# An antibody Fv against lactoylglutathione lyase

The surface covered by this antibody spanned strands and loops of lactoylglutathione lyase from Pseudomonadota. It mixed hydrophobic side chains with charged ones and ran out to the C-terminal tail.

The target sequence: METNSDKPRVLSYGHALFMVEDLEKSVKFYTEKLGFVVRPAKPLADGRTFAAFEQGIALVAGRKPDHRQIDHVAFEVNDVRAMRDRLKKDGVPFFTDLHDGPYGLTIYIADLDGLKVELYQPGLKAEAASI

The starting Fv: VH: EVQLVQSGAEVKKPGASVKVSCKASGYTFTDSSMHWVRQAPGQGLEWIGYISARSGSTTYRRKFQGRVTMTADTSTSTVYMELSSLRSEDTAVYYCAREDDFLGLLFFDYWGQGTLVTVSS VL: DVQVTQSPSSLSASVGDRVTITCRSSQSSKEGNSIILMSWYLHKPGKAPQLLIYETSFRASGVPDRFSGSGSGTDFTLTISSLQPEDFATYYCQQTVGMIYTFGQGTKVEIK

The two are predicted to dock like this:
């Protein structure tokens, strides 16, 4: 079967974002009990509610008991604009359209069960728009 | 503690421009988008548009296209909204509001105190 | 332009009453492949708006349990289960569809 590297596709797993009650305690759990390695910290201000690990998990504070435990999963794609266009044509539901995310040009879509799926392409920016 | 502090009230004549500032503190400025929302006297809230603090990319409501310009200065953690060709209908309280980019969130968790812009002859 | 119709425009209620506010989007969730999410804000004169509910049903930090949100498709509801004196304010829904953010017209809640 011919592989089509020019077609839009997922290249790699990015991360899963876990919602947690207490960020500091959860970071200690993953690092001390499981040996996870925190990615190099950006300068943390009082407003930071996010931590990421080299093992492919990120954490966000503020989970309440009735909240979901996983907010979204994220994947790098080879061509997010082409992926967006194909997924729109195929009737896939979108939470967002193209926008600038922390890892590049980004969309969020829903899988069949309503899970948020982040798809991003590094090195691109959203174009100025009027809507 | 997250804070958004806006510049003071402005009085302008029709046809002039106004530039409102919104200085952010208590978080990493480039992790967010800044939205602008206004409320005219006796009216509800009206979304104007946003700017990504990370990239400077902007999206404006079509009604404001051609009259609004948003910029971000990462060295001062400040966003600016400039509205030109002012009309009496632009009299409003203008708010900046933060949207967190990392969480894929589609709501405004922190708001500035508001800036009254009065357009009168 | 997508429109959001919020109702009622105003209401009067007593402390302890259950209050229901609705928002309806003019855009079907299937059209344009975009999911409609609804947020709710409380706004008092002279103060900045305050987030109550995000992503249709999740309470923001510090928001009392008496506030709840629900809905799907094009119809969304904010419920205050037992109205308190501090709850008189104007309430706004805010729809997000794609990258378009649209507020409802507001509901003024007066306590009598």
């Amino acid at each position: 079967m011919e592989t089509n590297s020019d077609k839009p596709r997922v290249l790699s797993y990015g991360h899963a974002l876990f919602m947690v009650e207490d960020l500091e305690k959860s970071v200690k759990f993953y690092t001390e009990k499981l040996g996870f390695v925190v990615r190099p910290a950006k300068p943390l201000a009082d407003g930071r509610t996010f931590a990421a690990f080299e093992q492919g998990i990120a954490l966000v504070a503020g989970r309440k008991p009735d909240h979901r435990q996983i907010d979204h999963v994220a994947f790098e794609v080879n061509d997010v604009r082409a992926m967006r266009d194909r997924l729109k044509k195929d009737g896939v539901p979108f939470f967002t359209d193209l926008h600038d995310g922390p890892y590049g040009l980004t969309i969020y879509i829903a899988d069949l069960d309503g899970l948020k799926v982040e798809l991003y392409q590094p090195g691109l920016k959203a174009e100025a728009a009027s809507i | 503690e997250v804070q958004l502090v806006q510049s003071g009230a402005e009085v302008k004549k029709p046809g002039a421009s106004v530039k409102v500032s919104c200085k952010a503190s208590g978080y990493t400025f480039t992790d967010s988008s800044m939205h602008w929302v206004r409320q005219a006297p006796g009216q509800g809230l009206e979304w104007i548009g946003y700017i990504s603090a990370r990239s400077g990319s902007t999206t404006y409501r079509r009604k404001f296209q051609g009259r609004v310009t948003m910029t971000a200065d990462t060295s001062t953690s400040t966003v600016y909204m400039e509205l030109s060709s002012l009309r009496s209908e632009d009299t409003a309280v203008y708010y900046c509001a933060r949207e967190d980019d990392f969480l894929g969130l589609l709501f405004f968790d922190y708001w500035g105190q508001g800036t009254l812009v009065t357009v009168s002859s | 332009d997508v429109q959001v119709t919020q109702s009622p425009s105003s209401l009067s209620a007593s402390v302890g009453d259950r209050v229901t506010i609705t928002c309806r989007s003019s855009q079907s969730s299937k059209e344009g492949n975009s999911i409609i999410l609804m947020s709710w804000y409380l706004h008092k004169p002279g103060k900045a708006p305050q987030l109550l509910i995000y992503e249709t049903s999740f309470r923001a930090s510090g928001v009392p349990d008496r506030f709840s949100g629900s809905g799907s498709g094009t119809d969304f509801t904010l419920t205050i289960s037992s109205l308190q004196p501090e709850d008189f304010a104007t309430y706004y829904c805010q729809q997000t569809v794609g990258m378009i953010y649209t507020f409802g017209q507001g509901t003024k809640v007066e306590i009598k």

All structures here were computed, and every outcome reflects a predicted assessment of the interface rather than a measured affinity. Numbering is sequential along each chain. Antibody residues are marked VH or VL, and unmarked residues belong to the target.

## CDR-H3 and CDR-L2

Round 1 tried VH Asp101Asn in CDR-H3, where the aspartate had only grazed target Asp100 and Pro102. Predicted binding was essentially unchanged, and the starting design remained the running best. The asparagine brushed the same residues and Tyr108, so removing the charge alone apparently offered little.

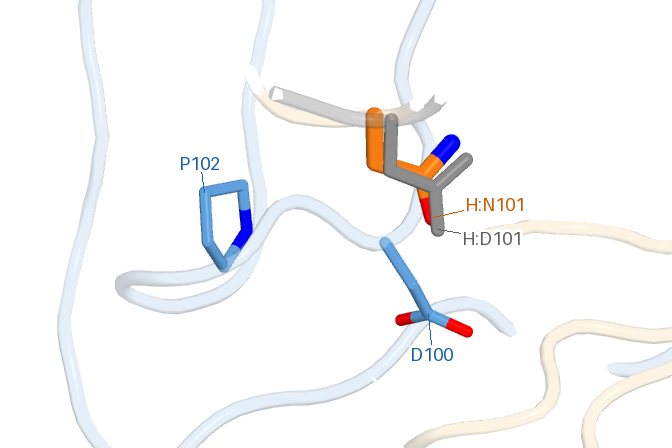
VH Asp101Asn beside target Asp100 and Pro102, with the old side chain gray, the new one orange and the target's residues blue. Dashes in these pictures mark polar contacts in a single prediction; some don't hold up in repeat predictions, and the text doesn't count them.

Round 2 made VL Phe58Leu in CDR-L2, replacing a ring that lay against His67 and Arg68. The calculation favored it, and it became the running best. Leucine kept only the His67 contact, while the backbone of VL Val63 gained a hydrogen bond to Lys64. The smaller side chain may have let this stretch settle closer, even though VL Arg59 also approached the like charge of Lys64.

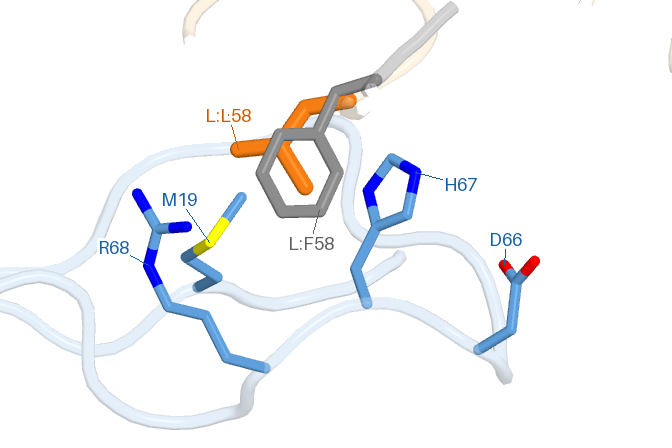
VL Phe58Leu with target Met19, Asp66, His67 and Arg68.

In round 3, VH Phe102Arg replaced a ring that touched Phe50, Pro102 and Tyr103. There was no clear predicted gain or loss, and the mutation was set aside. Arginine stayed against Phe50 and formed a salt bridge with Asp46, perhaps offsetting the lost packing.

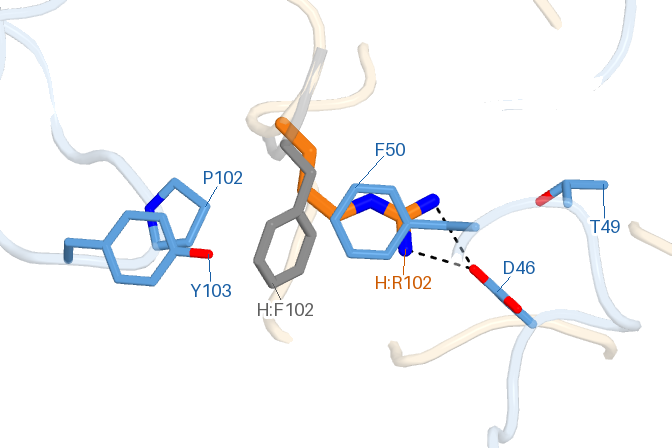
VH Phe102Arg among target Asp46, Phe50, Pro102 and Tyr103.

Round 4 removed the same ring from those neighbours with VH Phe102Ser. The calculation was again indifferent, and the running best stood. Serine merely skimmed Pro102, while VH Arg54 gained contact with Gly101. Despite its packing, the phenylalanine seemed dispensable.

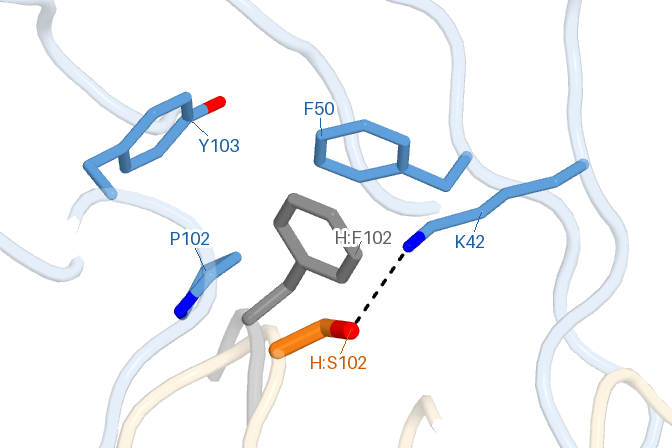
VH Phe102Ser with target Lys42, Phe50, Pro102 and Tyr103.

Round 5 combined VH Thr28Lys, at a CDR-H1 position with no lasting target contact, and VH Leu103His, where leucine rested on Val60. Predicted binding held level, so neither was kept. The lysine found no partner; the histidine packed against Met19 and hydrogen-bonded to Asp71. That bond may only have repaid the cost of taking a polar group out of water.

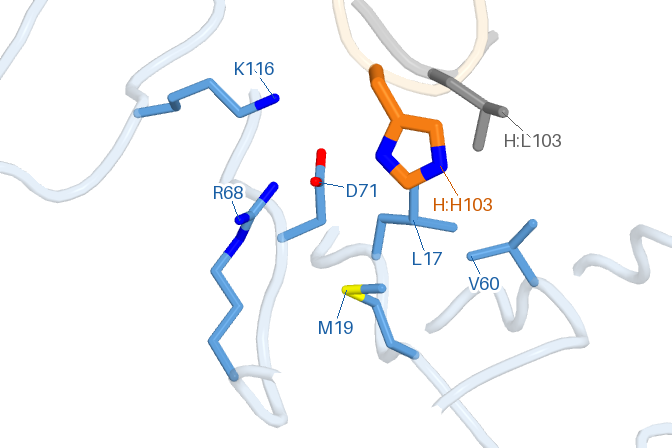
VH Leu103His near target Met19, Val60, Asp71 and Lys116.

Round 6 paired VH Asp101Leu with VH Phe102Arg. The aspartate had hovered near Asp100, Pro102 and Tyr108, and the phenylalanine had touched Phe50, Pro102 and Tyr103. The pair was predicted to improve binding and was carried forward. Leucine now packed against Pro102 and arginine against Phe50, while VH Ser52 gained a hydrogen bond to Asp100. Since the arginine alone had been neutral, the leucine probably made the difference, by itself or with its new neighbour. It offered the proline ring a nonpolar surface that aspartate and asparagine lacked.

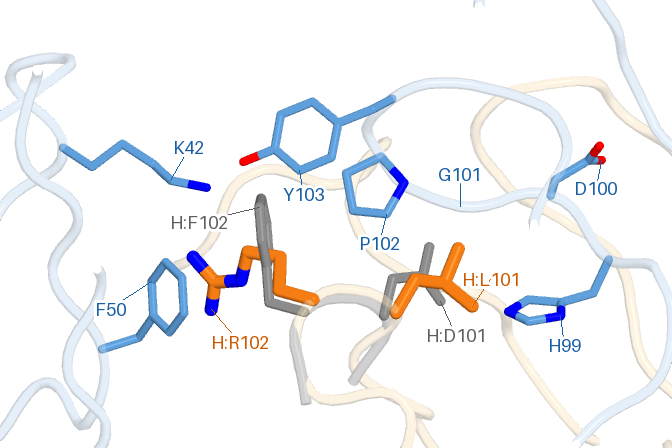
VH Asp101Leu and VH Phe102Arg with target Phe50, Asp100, Pro102 and Tyr103.

Round 7 introduced VL Leu58Phe, where leucine was touching His67. Predicted binding was weaker, and leucine stayed. The ring still reached His67, but neighbouring VL Arg59 lost its packing against Lys64, its salt bridge to Asp66 and its backbone hydrogen bond to His67. Bulk here seemed to cost the contacts next door.

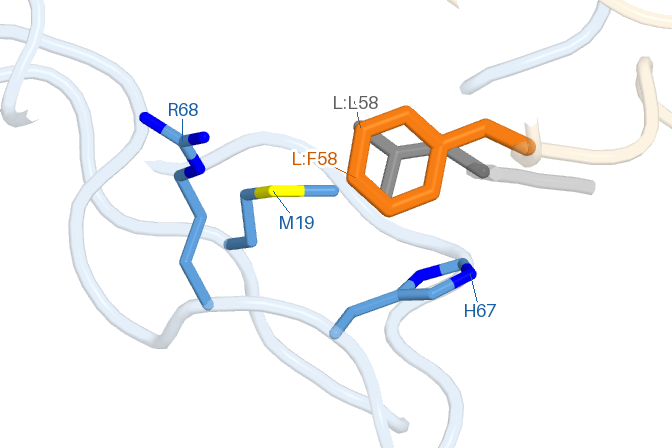
VL Leu58Phe beside target Met19, His67 and Arg68.

## CDR-H2 and the other loops

Round 8 brought together VH Asp31Trp and VL Asn33Tyr. The aspartate had scarcely reached Pro102; the asparagine, in CDR-L1, had hydrogen-bonded to the backbones of Lys88 and Val92. The calculation showed no preference, and both were dropped. Tryptophan remained marginal, while tyrosine lost those bonds but preserved a main-chain pairing with Phe94, suggesting that the asparagine side chain was not essential.

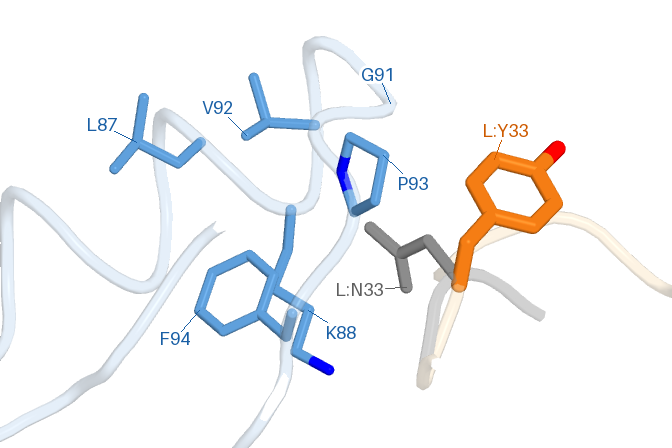
VL Asn33Tyr with target Lys88, Gly91, Val92 and Phe94.

Round 9 tested VH Arg54Glu with VH Gly104Thr. The CDR-H2 arginine had bonded to the Gly101 backbone and leaned on Pro102, while the glycine had lightly touched Tyr108 and Lys116. The result was a predicted loss, and the pair was discarded. Glutamate formed a salt bridge with Lys125, but threonine made no steady contact, VH Leu101 left Pro102, and some packing against the tail disappeared. Either the charge reversal or the loss of a flexible glycine could have shifted the loops.

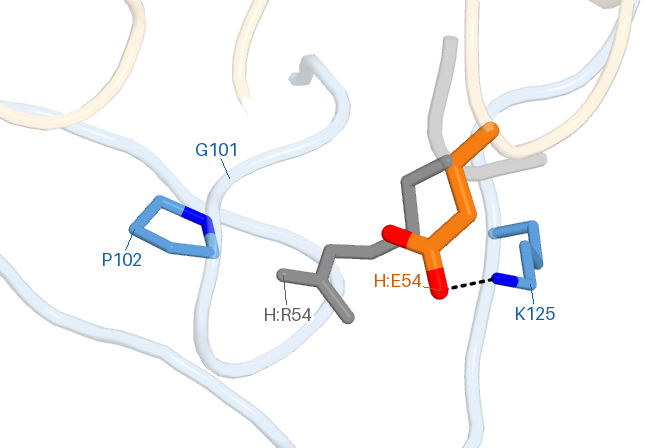
VH Arg54Glu near target Gly101, Pro102 and Lys125.

In round 10, VH Arg54Thr replaced that same arginine, alongside VL Gly98Asp in CDR-L3, where glycine had grazed Phe95, Thr96 and Asp97. Expected affinity was about the same, leaving the running best in place. Threonine hardly reached Gly101. The aspartate bridged to Lys88 but sat near Asp97, so attraction and repulsion may have cancelled.

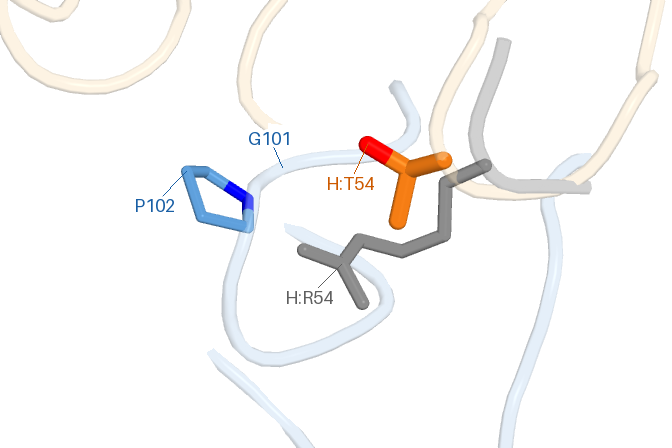
VH Arg54Thr beside target Gly101 and Pro102.

Round 11 made VH Leu101Asp and VL Leu58Asn, changing leucines that rested on Pro102 and His67, respectively. This was expected to reduce affinity, and both leucines were retained. Asparagine still met His67, but aspartate only brushed Pro102, and VH Ser52 lost its hold on Asp100. An acid near Asp100 plausibly fitted less well than leucine, although the two mutations were not separated.

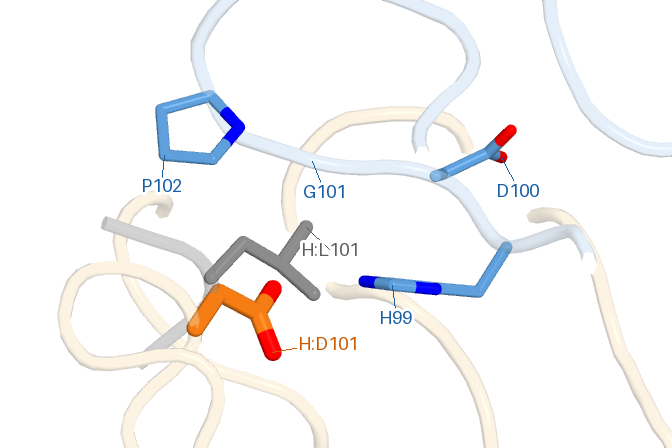
VH Leu101Asp with target His99, Asp100, Gly101 and Pro102.

Round 12 tried VH Gly26Phe at a CDR-H1 position without a steady partner. Predicted binding hardly moved, and glycine stayed. The ring only skimmed Ala45 and Asp46, probably too peripheral to bury much surface.

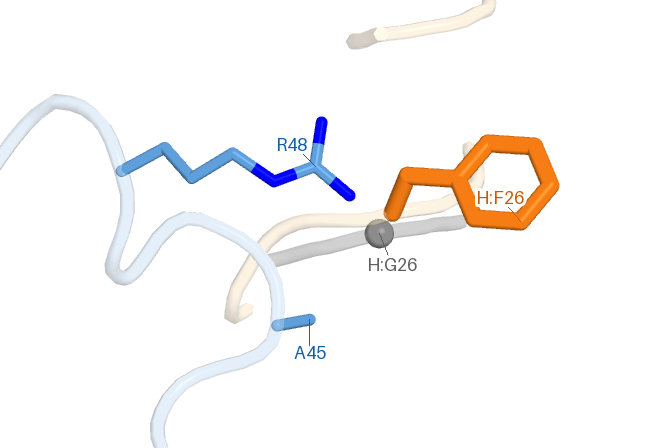
VH Gly26Phe near target Ala45 and Arg48.

Round 13 combined VH Leu105Trp and VL Leu58Phe, whose leucines had touched Lys116 and His67, respectively. The calculation disfavored the pair, and it was not kept. Tryptophan reached Met19 and Val60 and hydrogen-bonded to Asp71, while phenylalanine met His67 and Arg68. However, VH Leu101 lost Pro102, and VL Arg59 lost its backbone bond to His67. The phenylalanine had already been disfavored alone, so the tryptophan's own effect remained uncertain.

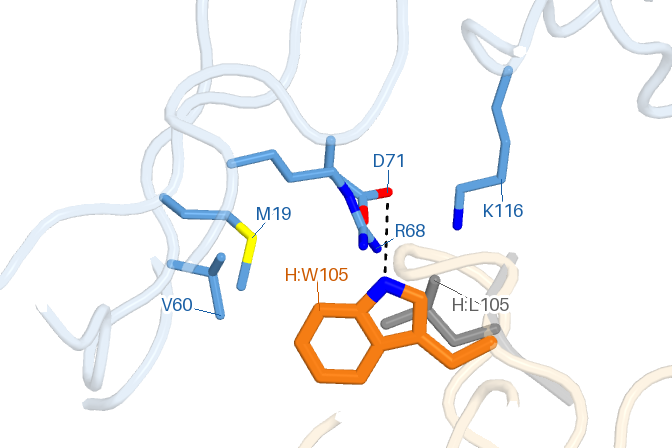
VH Leu105Trp among target Met19, Val60, Asp71 and Lys116.

Round 14 joined VH Gly26Glu, at that same unengaged glycine, with VH Ser55Arg, where serine had bonded to Asp100 and touched Lys125. Predicted affinity was similar, and neither advanced. Glutamate stayed at the fringe. Arginine gave up the Asp100 hydrogen bond for packing there and bonds to Gly101 and Lys125, apparently an even trade.

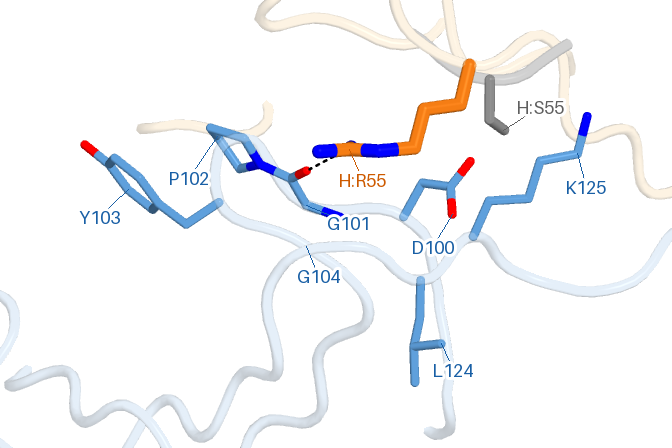
VH Ser55Arg with target Asp100, Gly101 and Lys125.

## The CDR-L1 edge

Round 15 made VL Asn33Gly and VL Ser34Val. The asparagine had bonded to the backbones of Lys88, Val92 and Phe94, and the serine to Lys88. Predicted binding was stronger, and this became the running best. Glycine retained just the main-chain pairing with Phe94, which valine lightly touched. These sparser contacts did not explain the gain. A more comfortable loop conformation was possible, but neither mutation was tested alone.

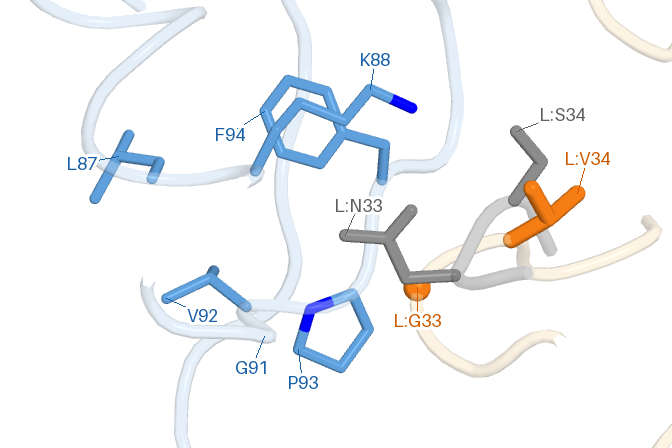
VL Asn33Gly and VL Ser34Val with target Lys88, Val92 and Phe94.

## The whole interface

The overall best design carried VH Asp101Leu and VH Phe102Arg, together with VL Asn33Gly, VL Ser34Val and VL Phe58Leu. Its predicted binding was far stronger than the start's, and its interface was modelled with confidence.

Its sequence: VH: EVQLVQSGAEVKKPGASVKVSCKASGYTFTDSSMHWVRQAPGQGLEWIGYISARSGSTTYRRKFQGRVTMTADTSTSTVYMELSSLRSEDTAVYYCAREDLRLGLLFFDYWGQGTLVTVSS VL: DVQVTQSPSSLSASVGDRVTITCRSSQSSKEGGVIILMSWYLHKPGKAPQLLIYETSLRASGVPDRFSGSGSGTDFTLTISSLQPEDFATYYCQQTVGMIYTFGQGTKVEIK

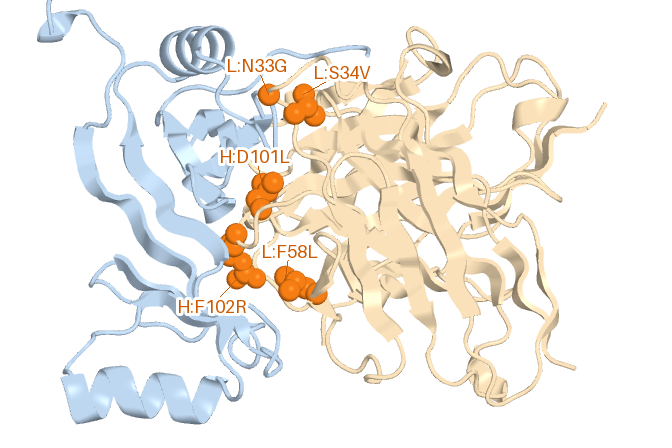
The final complex, with the target pale blue, the binder pale orange and the side chains that differ from the start as orange spheres.

So what did this target want? The predictions favored leucine at VH 101, against Pro102, and at VL 58, against Met19 and His67, along with glycine and valine together at VL 33 and 34.

In the favored model, VH Leu103 covered Phe50 and Val60, while VH Leu105, VL Ile35 and VL Leu37 gathered around Phe95. Salt bridges joined VL Glu55 to Arg68 and Lys116, and VL Arg59 to Asp66. Main-chain hydrogen bonds tied CDR-L1 to Phe94, and VH Thr58 and VH Tyr60 to the tail. Most of these supporting positions were never varied. VH 102, by contrast, accepted aromatic, basic and small polar side chains.

The calculations argued against phenylalanine at VL 58 and, less directly, aspartate at VH 101. They also disfavored glutamate at VH 54 combined with threonine at VH 104, and gave no reward for larger side chains at peripheral VH 26.